Q: The target is serine acetyltransferase from bacteria, an enzyme in the pathway that makes cysteine from serine. The binder is a nanobody, a single antibody domain. How does the starting design sit, before any mutation? Residues are numbered straight along each sequence, not by an antibody scheme.
Target sequence: MKLIDTINAYQAKDPSATSKLEVLLYPGLWATGYYRIAHFLYQNKLHFIARLISIWARFVTGIEIHPGAIIGERFVIDHGMGIVIGGTSIIGDDVLMYHNVTLGATKMNNDQRHPTIQSKVTIGAGALILGDIIVEEGATIAAGAIVLANVPQNKTVFGLYK
Starting nanobody sequence: QVQLQESGGGSVQAGGSLKLSCAASGRTSSAHVFGWFRQAPGQDREFVATIHLNGSTYYADSVKGRFTISRDNAKNTGYLQMNSLKPEDTAVYYCAALARAGGSLSDFLLYWGQGTQVTVSS

A: Three regions of the nanobody share the work. In the framework, F37 and F47 rest on the target's I146 and L160. In CDR1 and CDR2, H32 touches V84 and hydrogen-bonds to T102, V33 covers L128, H52 lies on N100 and G126, and N54, S56 and Y58 all hydrogen-bond to N100. In CDR3, L98 and L110 meet L130, L109 covers A105, K107 and M108, and L105 sits on R51 and I55. Two charged pairs flank that greasy core: binder R100 with target E64, and binder D107 with target R113. These contacts come from computed structures, and each change in binding reflects how a structure prediction model rates that variant's interface, not a laboratory measurement. Whether any of these designs really binds is unknown.

Q: The first round is H32K, in CDR1. What does lysine do in place of histidine beside V84 and T102?

A: H32K is predicted to bind better, so it becomes the incumbent. H32 touched V84 and hydrogen-bonded to T102. K32 keeps V84 but swaps the T102 bond for one to the backbone of G82. The likely reason is lysine's longer, charged side chain, which can reach a polar partner that histidine did not. The gain comes despite losses elsewhere, including Y58's hydrogen bond to N100.

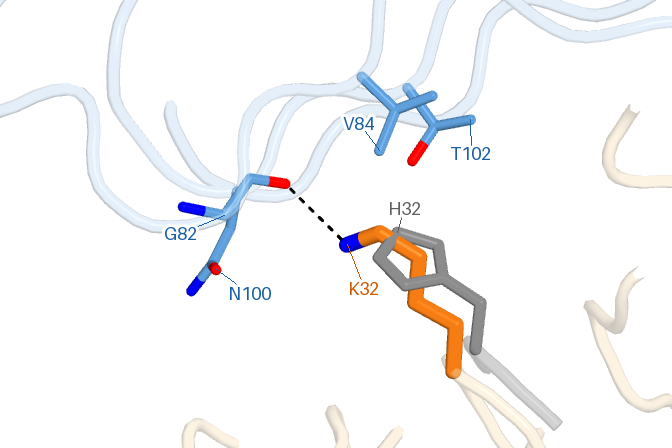
Close-up of H32K with target residues G82, V84, N100 and T102; the old side chain is gray, the new one orange and the target blue. Dashes in these pictures mark polar contacts in a single prediction; some don't hold up in repeat predictions, and the text doesn't count them.

Q: The next round combines Y58F in CDR2 with L98I and D107A in CDR3. How does the trio compare with the incumbent?

A: Predicted affinity is far lower, and the incumbent stays. The model finds no placement it trusts for the variant, so there are no new contacts to read. At stake were Y58's packing on A125, G126, A143 and G144, L98's on T102, L128 and L130, and D107's salt bridge with R113. Alanine has no charge to offer R113, which may contribute, but this round cannot divide the blame among the three.

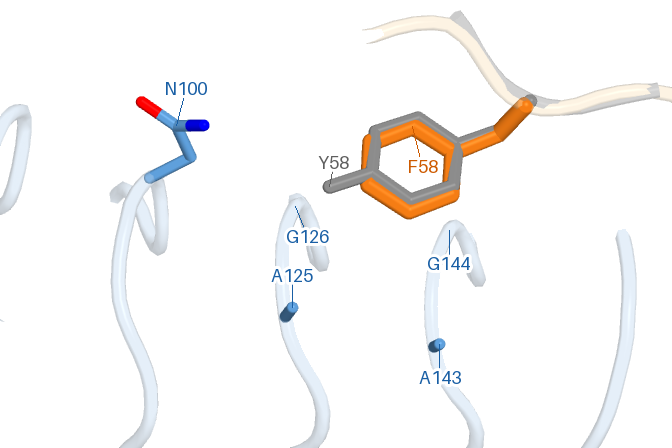
Close-up of Y58F with target residues N100, A125, G126, A143 and G144.

Q: R100Y is a single mutation in CDR3, where the arginine has E64 as a partner and R58 as a neighbor of the same charge. What happens with tyrosine?

A: The variant is predicted to bind far worse and is dropped. Again there is no reliable pose. R100 formed a salt bridge with E64, and neutral tyrosine cannot, which probably matters more than any relief from having R58 close by.

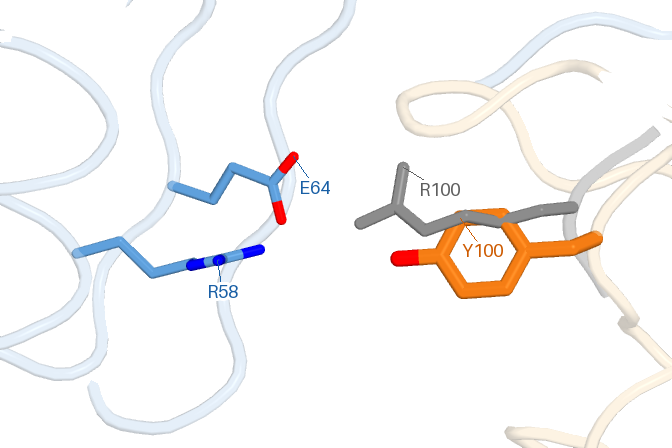
Close-up of R100Y with target residues R58 and E64.

Q: V33T, in CDR1, trades valine for a side chain of similar size that carries a hydroxyl. V33 faces L128. Does the swap hold?

A: No, predicted affinity falls a long way, and V33 stays. T33 keeps only a faint contact with L128. Since the two side chains are so close in size, the added polarity against a greasy leucine is the likely problem. K32 picks up a hydrogen bond to T102, but that does not make up for it.

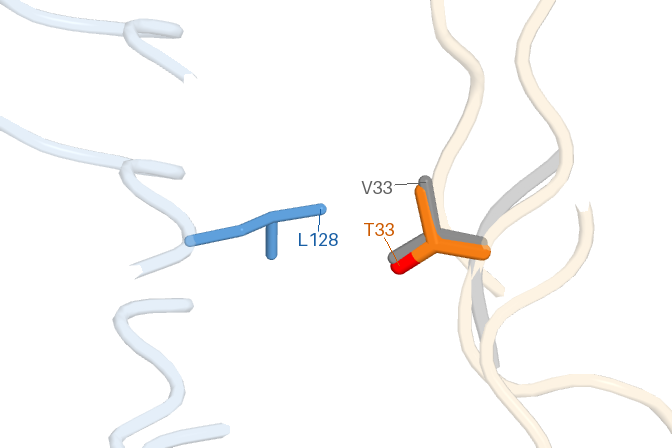
Close-up of V33T with target residue L128.

Q: L109N puts a polar amide at a CDR3 position that covers A105, T106, K107 and M108. What is the result?

A: It is predicted to bind far worse, so the incumbent is unchanged. N109 loses T106 and only grazes the other three. Asparagine is smaller and more polar than leucine, and probably covers this patch poorly. Some contacts improve elsewhere, with F47 gaining I146 and L160, yet the overall prediction still drops sharply.

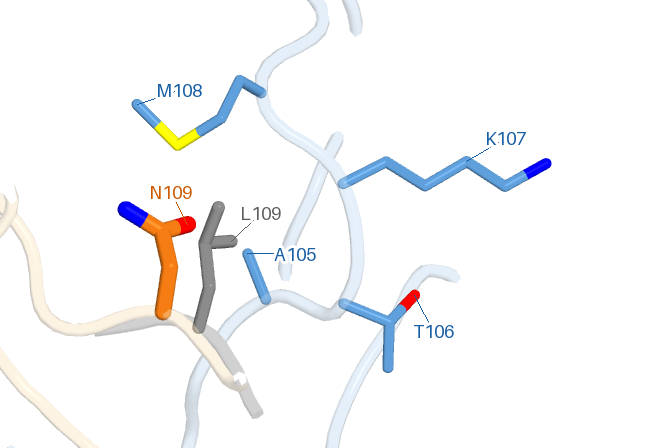
Close-up of L109N with target residues A105, T106, K107 and M108.

Q: This round changes three CDR3 residues together: L98R, D107L and F108L. The first sits by T102, L128 and L130, the second pairs with R113, and the third lies on V84. How do they fare?

A: Predicted affinity is far lower, and none of the three is kept. No dependable pose emerges. L98R would set a charge against L128 and L130, while D107L removes the charge that pairs with R113. Either could hurt, but the round does not separate them from each other or from F108L.

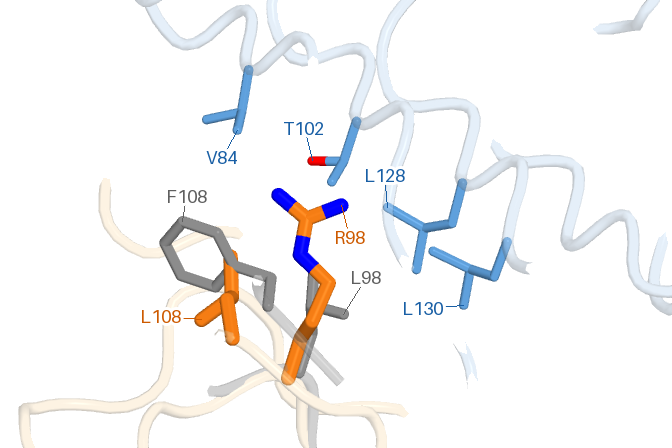
Close-up of L98R and F108L, laid onto the earlier design's pose, with target residues V84, T102, L128 and L130.

Q: K32L returns to CDR1 and replaces the incumbent's lysine with a greasy side chain. V84 is nearby, and so is the backbone of G82. Which matters more?

A: The leucine variant is predicted to bind far worse, so K32 remains. The model does not place it with confidence. Leucine could in principle still touch V84, but its side chain cannot hydrogen-bond to G82, and that loss is the plausible cause.

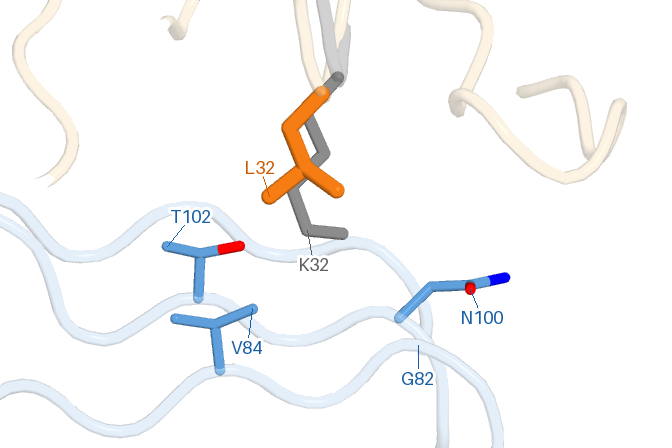
Close-up of K32L with target residues G82, V84, N100 and T102.

Q: L105V shortens a CDR3 side chain that lies on R51 and I55. Is valine enough?

A: Predicted affinity is lower, though the drop is smaller than in the other losing rounds so far. L105 stays. V105 makes only slight contact with R51 and I55, as might be expected from a shorter side chain of the same greasy kind. F47 regains I146, without rescuing the result.

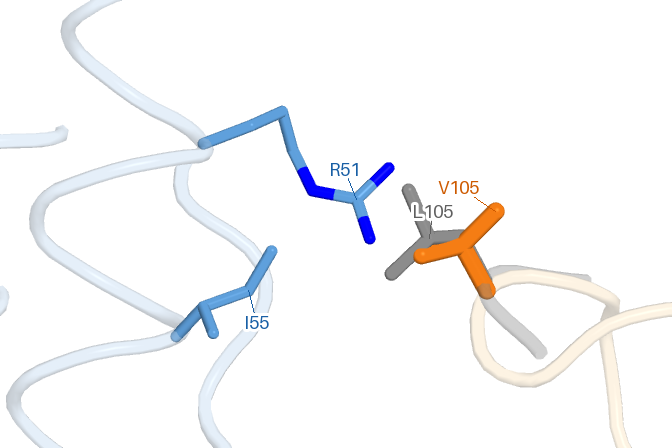
Close-up of L105V with target residues R51 and I55.

Q: Now K32Y in CDR1, H52M in CDR2 and L109F in CDR3 go in together. What does the model make of two aromatics and a methionine?

A: The combination is predicted to bind far worse, and the incumbent stands. It has no trustworthy pose. The contacts at risk are K32's with G82 and V84, H52's with N100 and G126, and L109's across A105 to M108. Nothing here shows which replacement does the damage.

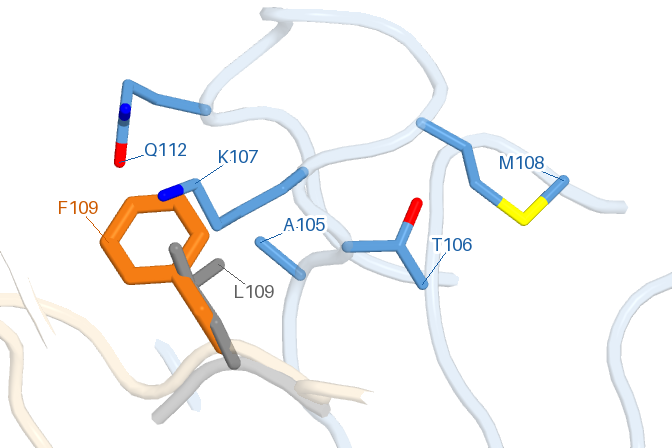
Close-up of L109F with target residues A105, T106, K107, M108 and Q112.

Q: L109H tests that same CDR3 position alone, with a ring that can also hydrogen-bond. Does it suit the patch?

A: Predicted affinity is far lower, so L109 stays. H109 does gain a hydrogen bond to the backbone of T106 and still packs there, but it gives up A105, K107 and M108. The lost coverage probably outweighs the new polar contact.

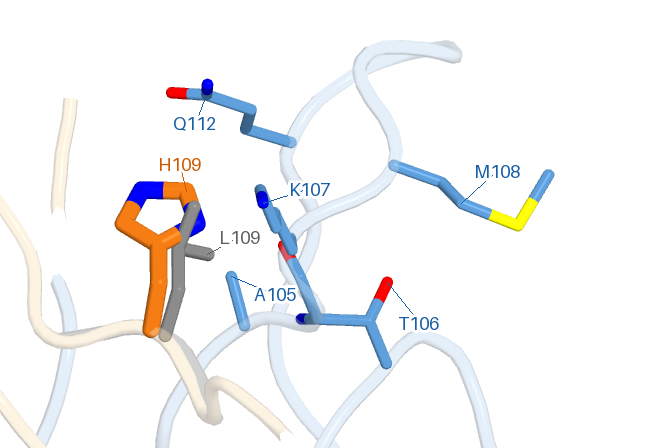
Close-up of L109H with target residues A105, T106, K107, M108 and Q112.

Q: The next trio is K32N in CDR1, H52E in CDR2 and L98V in CDR3. All three stand at positions that touch the target. What is the outcome?

A: This variant, too, is predicted to bind far worse, and no mutation carries forward. Its pose is not reliable. Asparagine is shorter than lysine and uncharged, glutamate reverses the character of a histidine site, and valine is smaller than leucine. Any of these might matter; the round leaves them tangled.

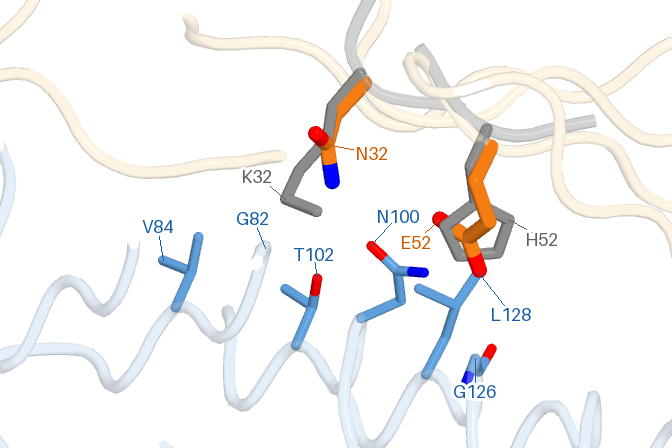
Close-up of H52E and K32N with target residues G82, V84, N100, T102, G126 and L128.

Q: Y58F in CDR2 comes back, this time with F108Y and L109Y in CDR3. One hydroxyl goes and two arrive. How does the set do?

A: It is predicted to bind better, so all three mutations join K32 in the new incumbent. F58 keeps G126, A143 and G144 but loses A125. Y108 holds onto V84 and its backbone hydrogen bond with A105, and Y109 still covers A105, T106, K107 and M108. K32 and H52 each gain a hydrogen bond to N100. Tyrosine's broad ring may suit the patch at 109, but the credit belongs to the set, not to any one member.

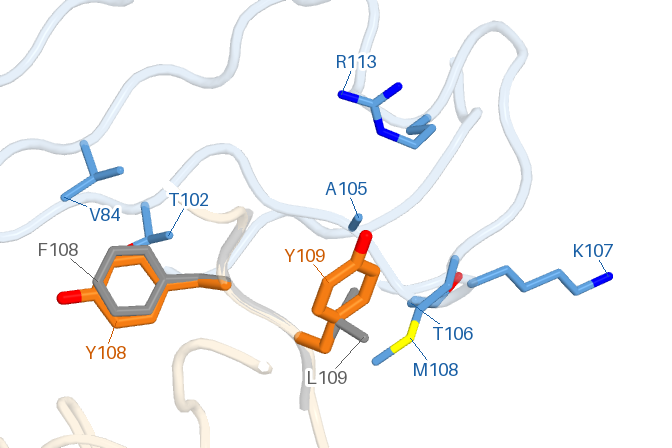
Close-up of L109Y and F108Y with target residues V84, T102, A105, T106, K107, M108 and R113.

Q: Against that incumbent, L98F, D107Y and Y109F are tried together, all in CDR3. What do three aromatics do here?

A: Predicted affinity drops far below the incumbent's, which is kept. The model offers no confident placement. D107Y gives up the charge that pairs with R113, and L98F puts a bulkier group by T102, L128 and L130. Either may be to blame, and whether Y109F is harmful by itself stays open.

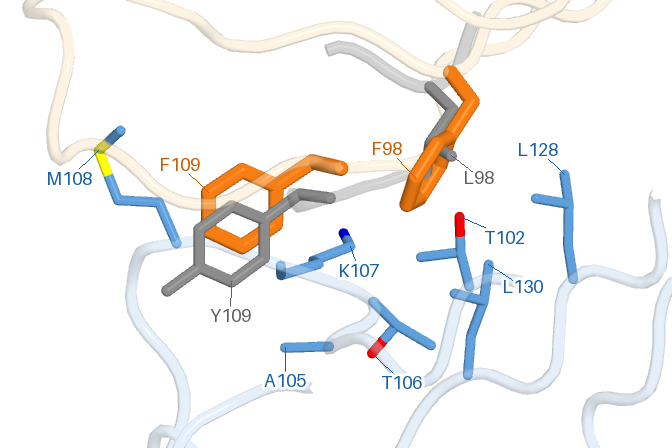
Close-up of Y109F and L98F with target residues T102, A105, T106, K107, M108, L128 and L130.

Q: L98I stands alone this time. Isoleucine is as greasy as leucine and the same size, only branched differently. Does that difference count?

A: It seems to: the variant is predicted to bind far worse, and L98 stays. I98 still packs on L130 but loses T102 and L128. With size and greasiness matched, side-chain shape is the likely culprit. Other contacts slip as well, including K32's hydrogen bond to N100 and L105's packing on R51.

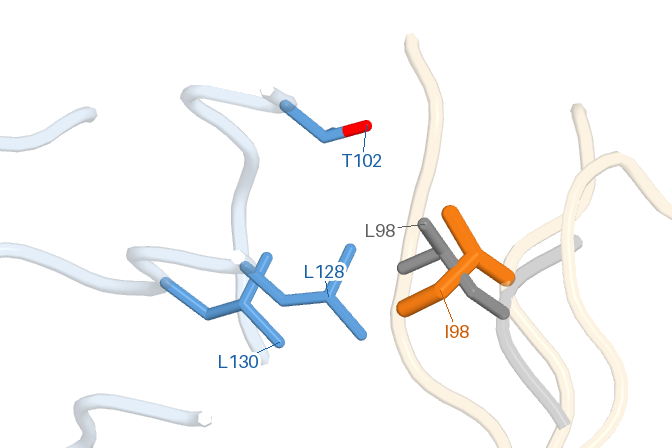
Close-up of L98I with target residues T102, L128 and L130.

Q: H52N, in CDR2, keeps a polar side chain but makes it smaller. H52 currently hydrogen-bonds to N100 and to the backbone of G126. Can asparagine stand in?

A: No, predicted affinity is much lower, and H52 is retained. N52 still touches N100, but both hydrogen bonds and the packing on G126 are gone. The smaller side chain probably reaches too little of the site. K32 also loses its bond to N100.

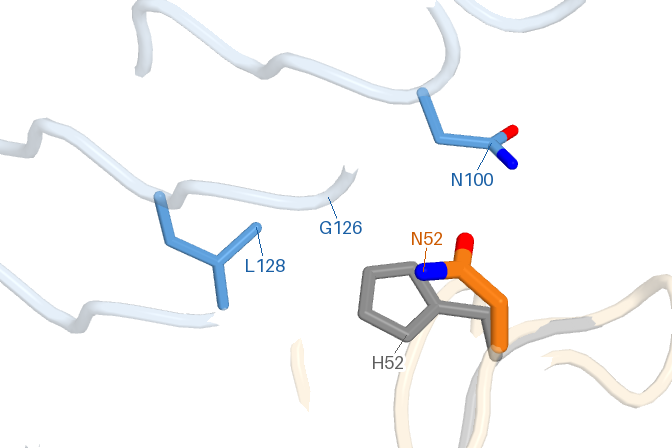
Close-up of H52N with target residues N100, G126 and L128.

Q: A101L enlarges a small CDR3 residue that sits against M108. Does the extra bulk help?

A: Predicted affinity is about the same, so the mutation is not adopted. L101 packs on M108 just as A101 did. The added greasy surface brings no new partner, which fits the flat result, and L105 loses its contact with R51.

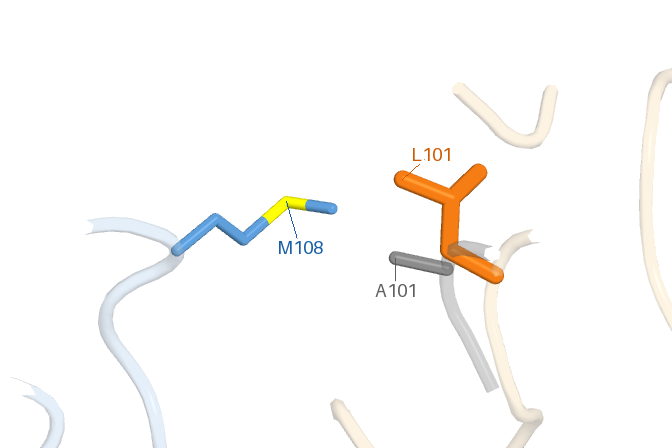
Close-up of A101L with target residue M108.

Q: S56E, in CDR2, brings in a longer, negatively charged side chain. In the incumbent S56 has no steady partner, though H99 and N100 are near. What follows?

A: The variant is predicted to bind better and becomes the incumbent. E56 hydrogen-bonds to both H99 and N100, probably because it reaches farther than serine. The contacts around N100 reshuffle: N54 gains a hydrogen bond there while K32 and H52 lose theirs. F58 also regains A125.

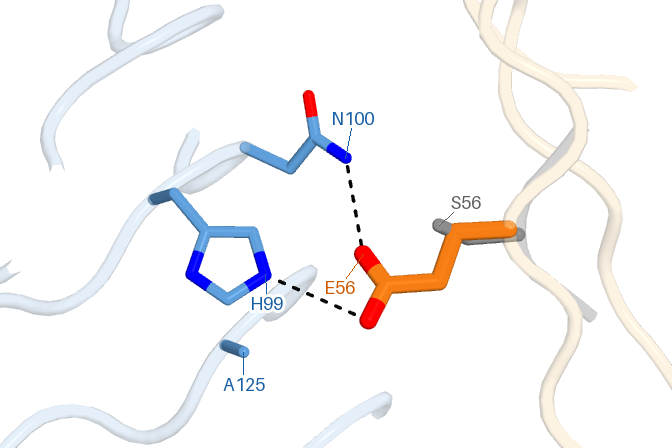
Close-up of S56E with target residues H99, N100 and A125.

Q: L98I, R100D and D107L are now made together in CDR3. Two of them alter charged residues that have partners on the target. How does this compare?

A: It is predicted to bind far worse, and the incumbent holds. D100 has no lasting contact, and its negative charge would repel E64 where R100 attracted it. L107 loses R113 and H114 and just brushes Q112. I98 packs on L128 and L130 but not T102. The lost charge pairs are a likely cause, though the three effects cannot be separated.

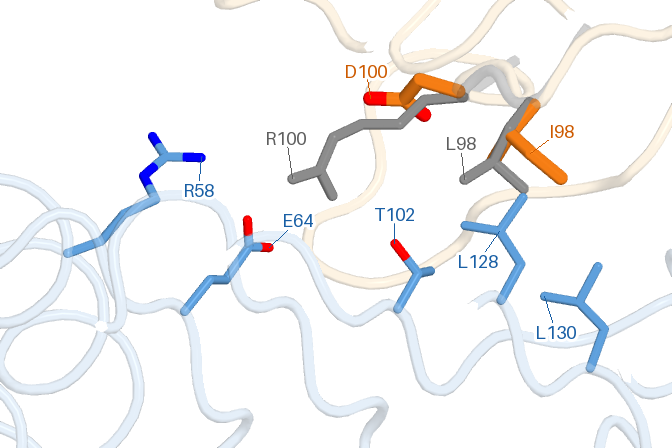
Close-up of L98I and R100D with target residues R58, E64, T102, L128 and L130.

Q: Which design is the overall best, then?

A: The one carrying H32K+S56E+Y58F+F108Y+L109Y, which is predicted to bind far better than the start.
Final nanobody sequence: QVQLQESGGGSVQAGGSLKLSCAASGRTSSAKVFGWFRQAPGQDREFVATIHLNGETFYADSVKGRFTISRDNAKNTGYLQMNSLKPEDTAVYYCAALARAGGSLSDYYLYWGQGTQVTVSS

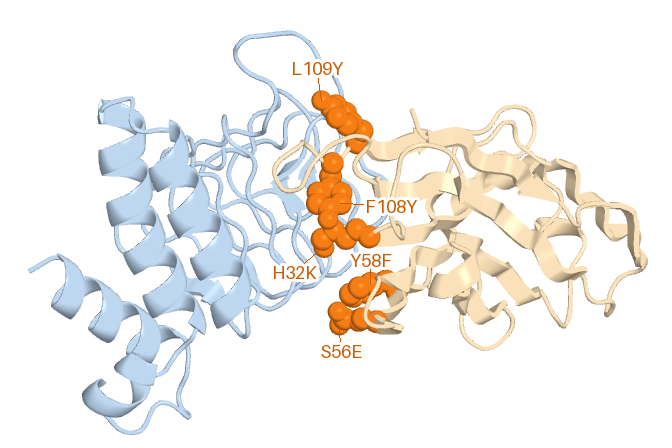
The whole final complex, with the target pale blue, the binder pale orange and the side chains that differ from the start as orange spheres.

Q: What does this target want from a binder?

A: The predictions favor a greasy center ringed by well-matched polar and charged contacts. For the center, they favor leucine at 98, facing T102, L128 and L130, since even isoleucine alone fares far worse. They also favor valine over threonine at 33, against L128, and leucine over the shorter valine at 105, by R51. At 109, the patch from A105 to M108 accepts leucine, or tyrosine as part of a winning set; asparagine and histidine each do badly alone, and phenylalanine is unresolved.

Around the center, lysine at 32 is favored for G82, V84 and T102, and histidine at 52 for N100 and G126. Glutamate at 56 suits H99 and N100. Arginine at 100 suits E64, and losing its positive charge is best avoided. Aspartate at 107 probably matters for R113, but it was only ever replaced in company. Phenylalanine at 58 and tyrosine at 108 are acceptable within a winning set, their separate effects unknown. Extra bulk at 101 changes little. F37, F47 and L110 also touch the target, but no mutation tests them.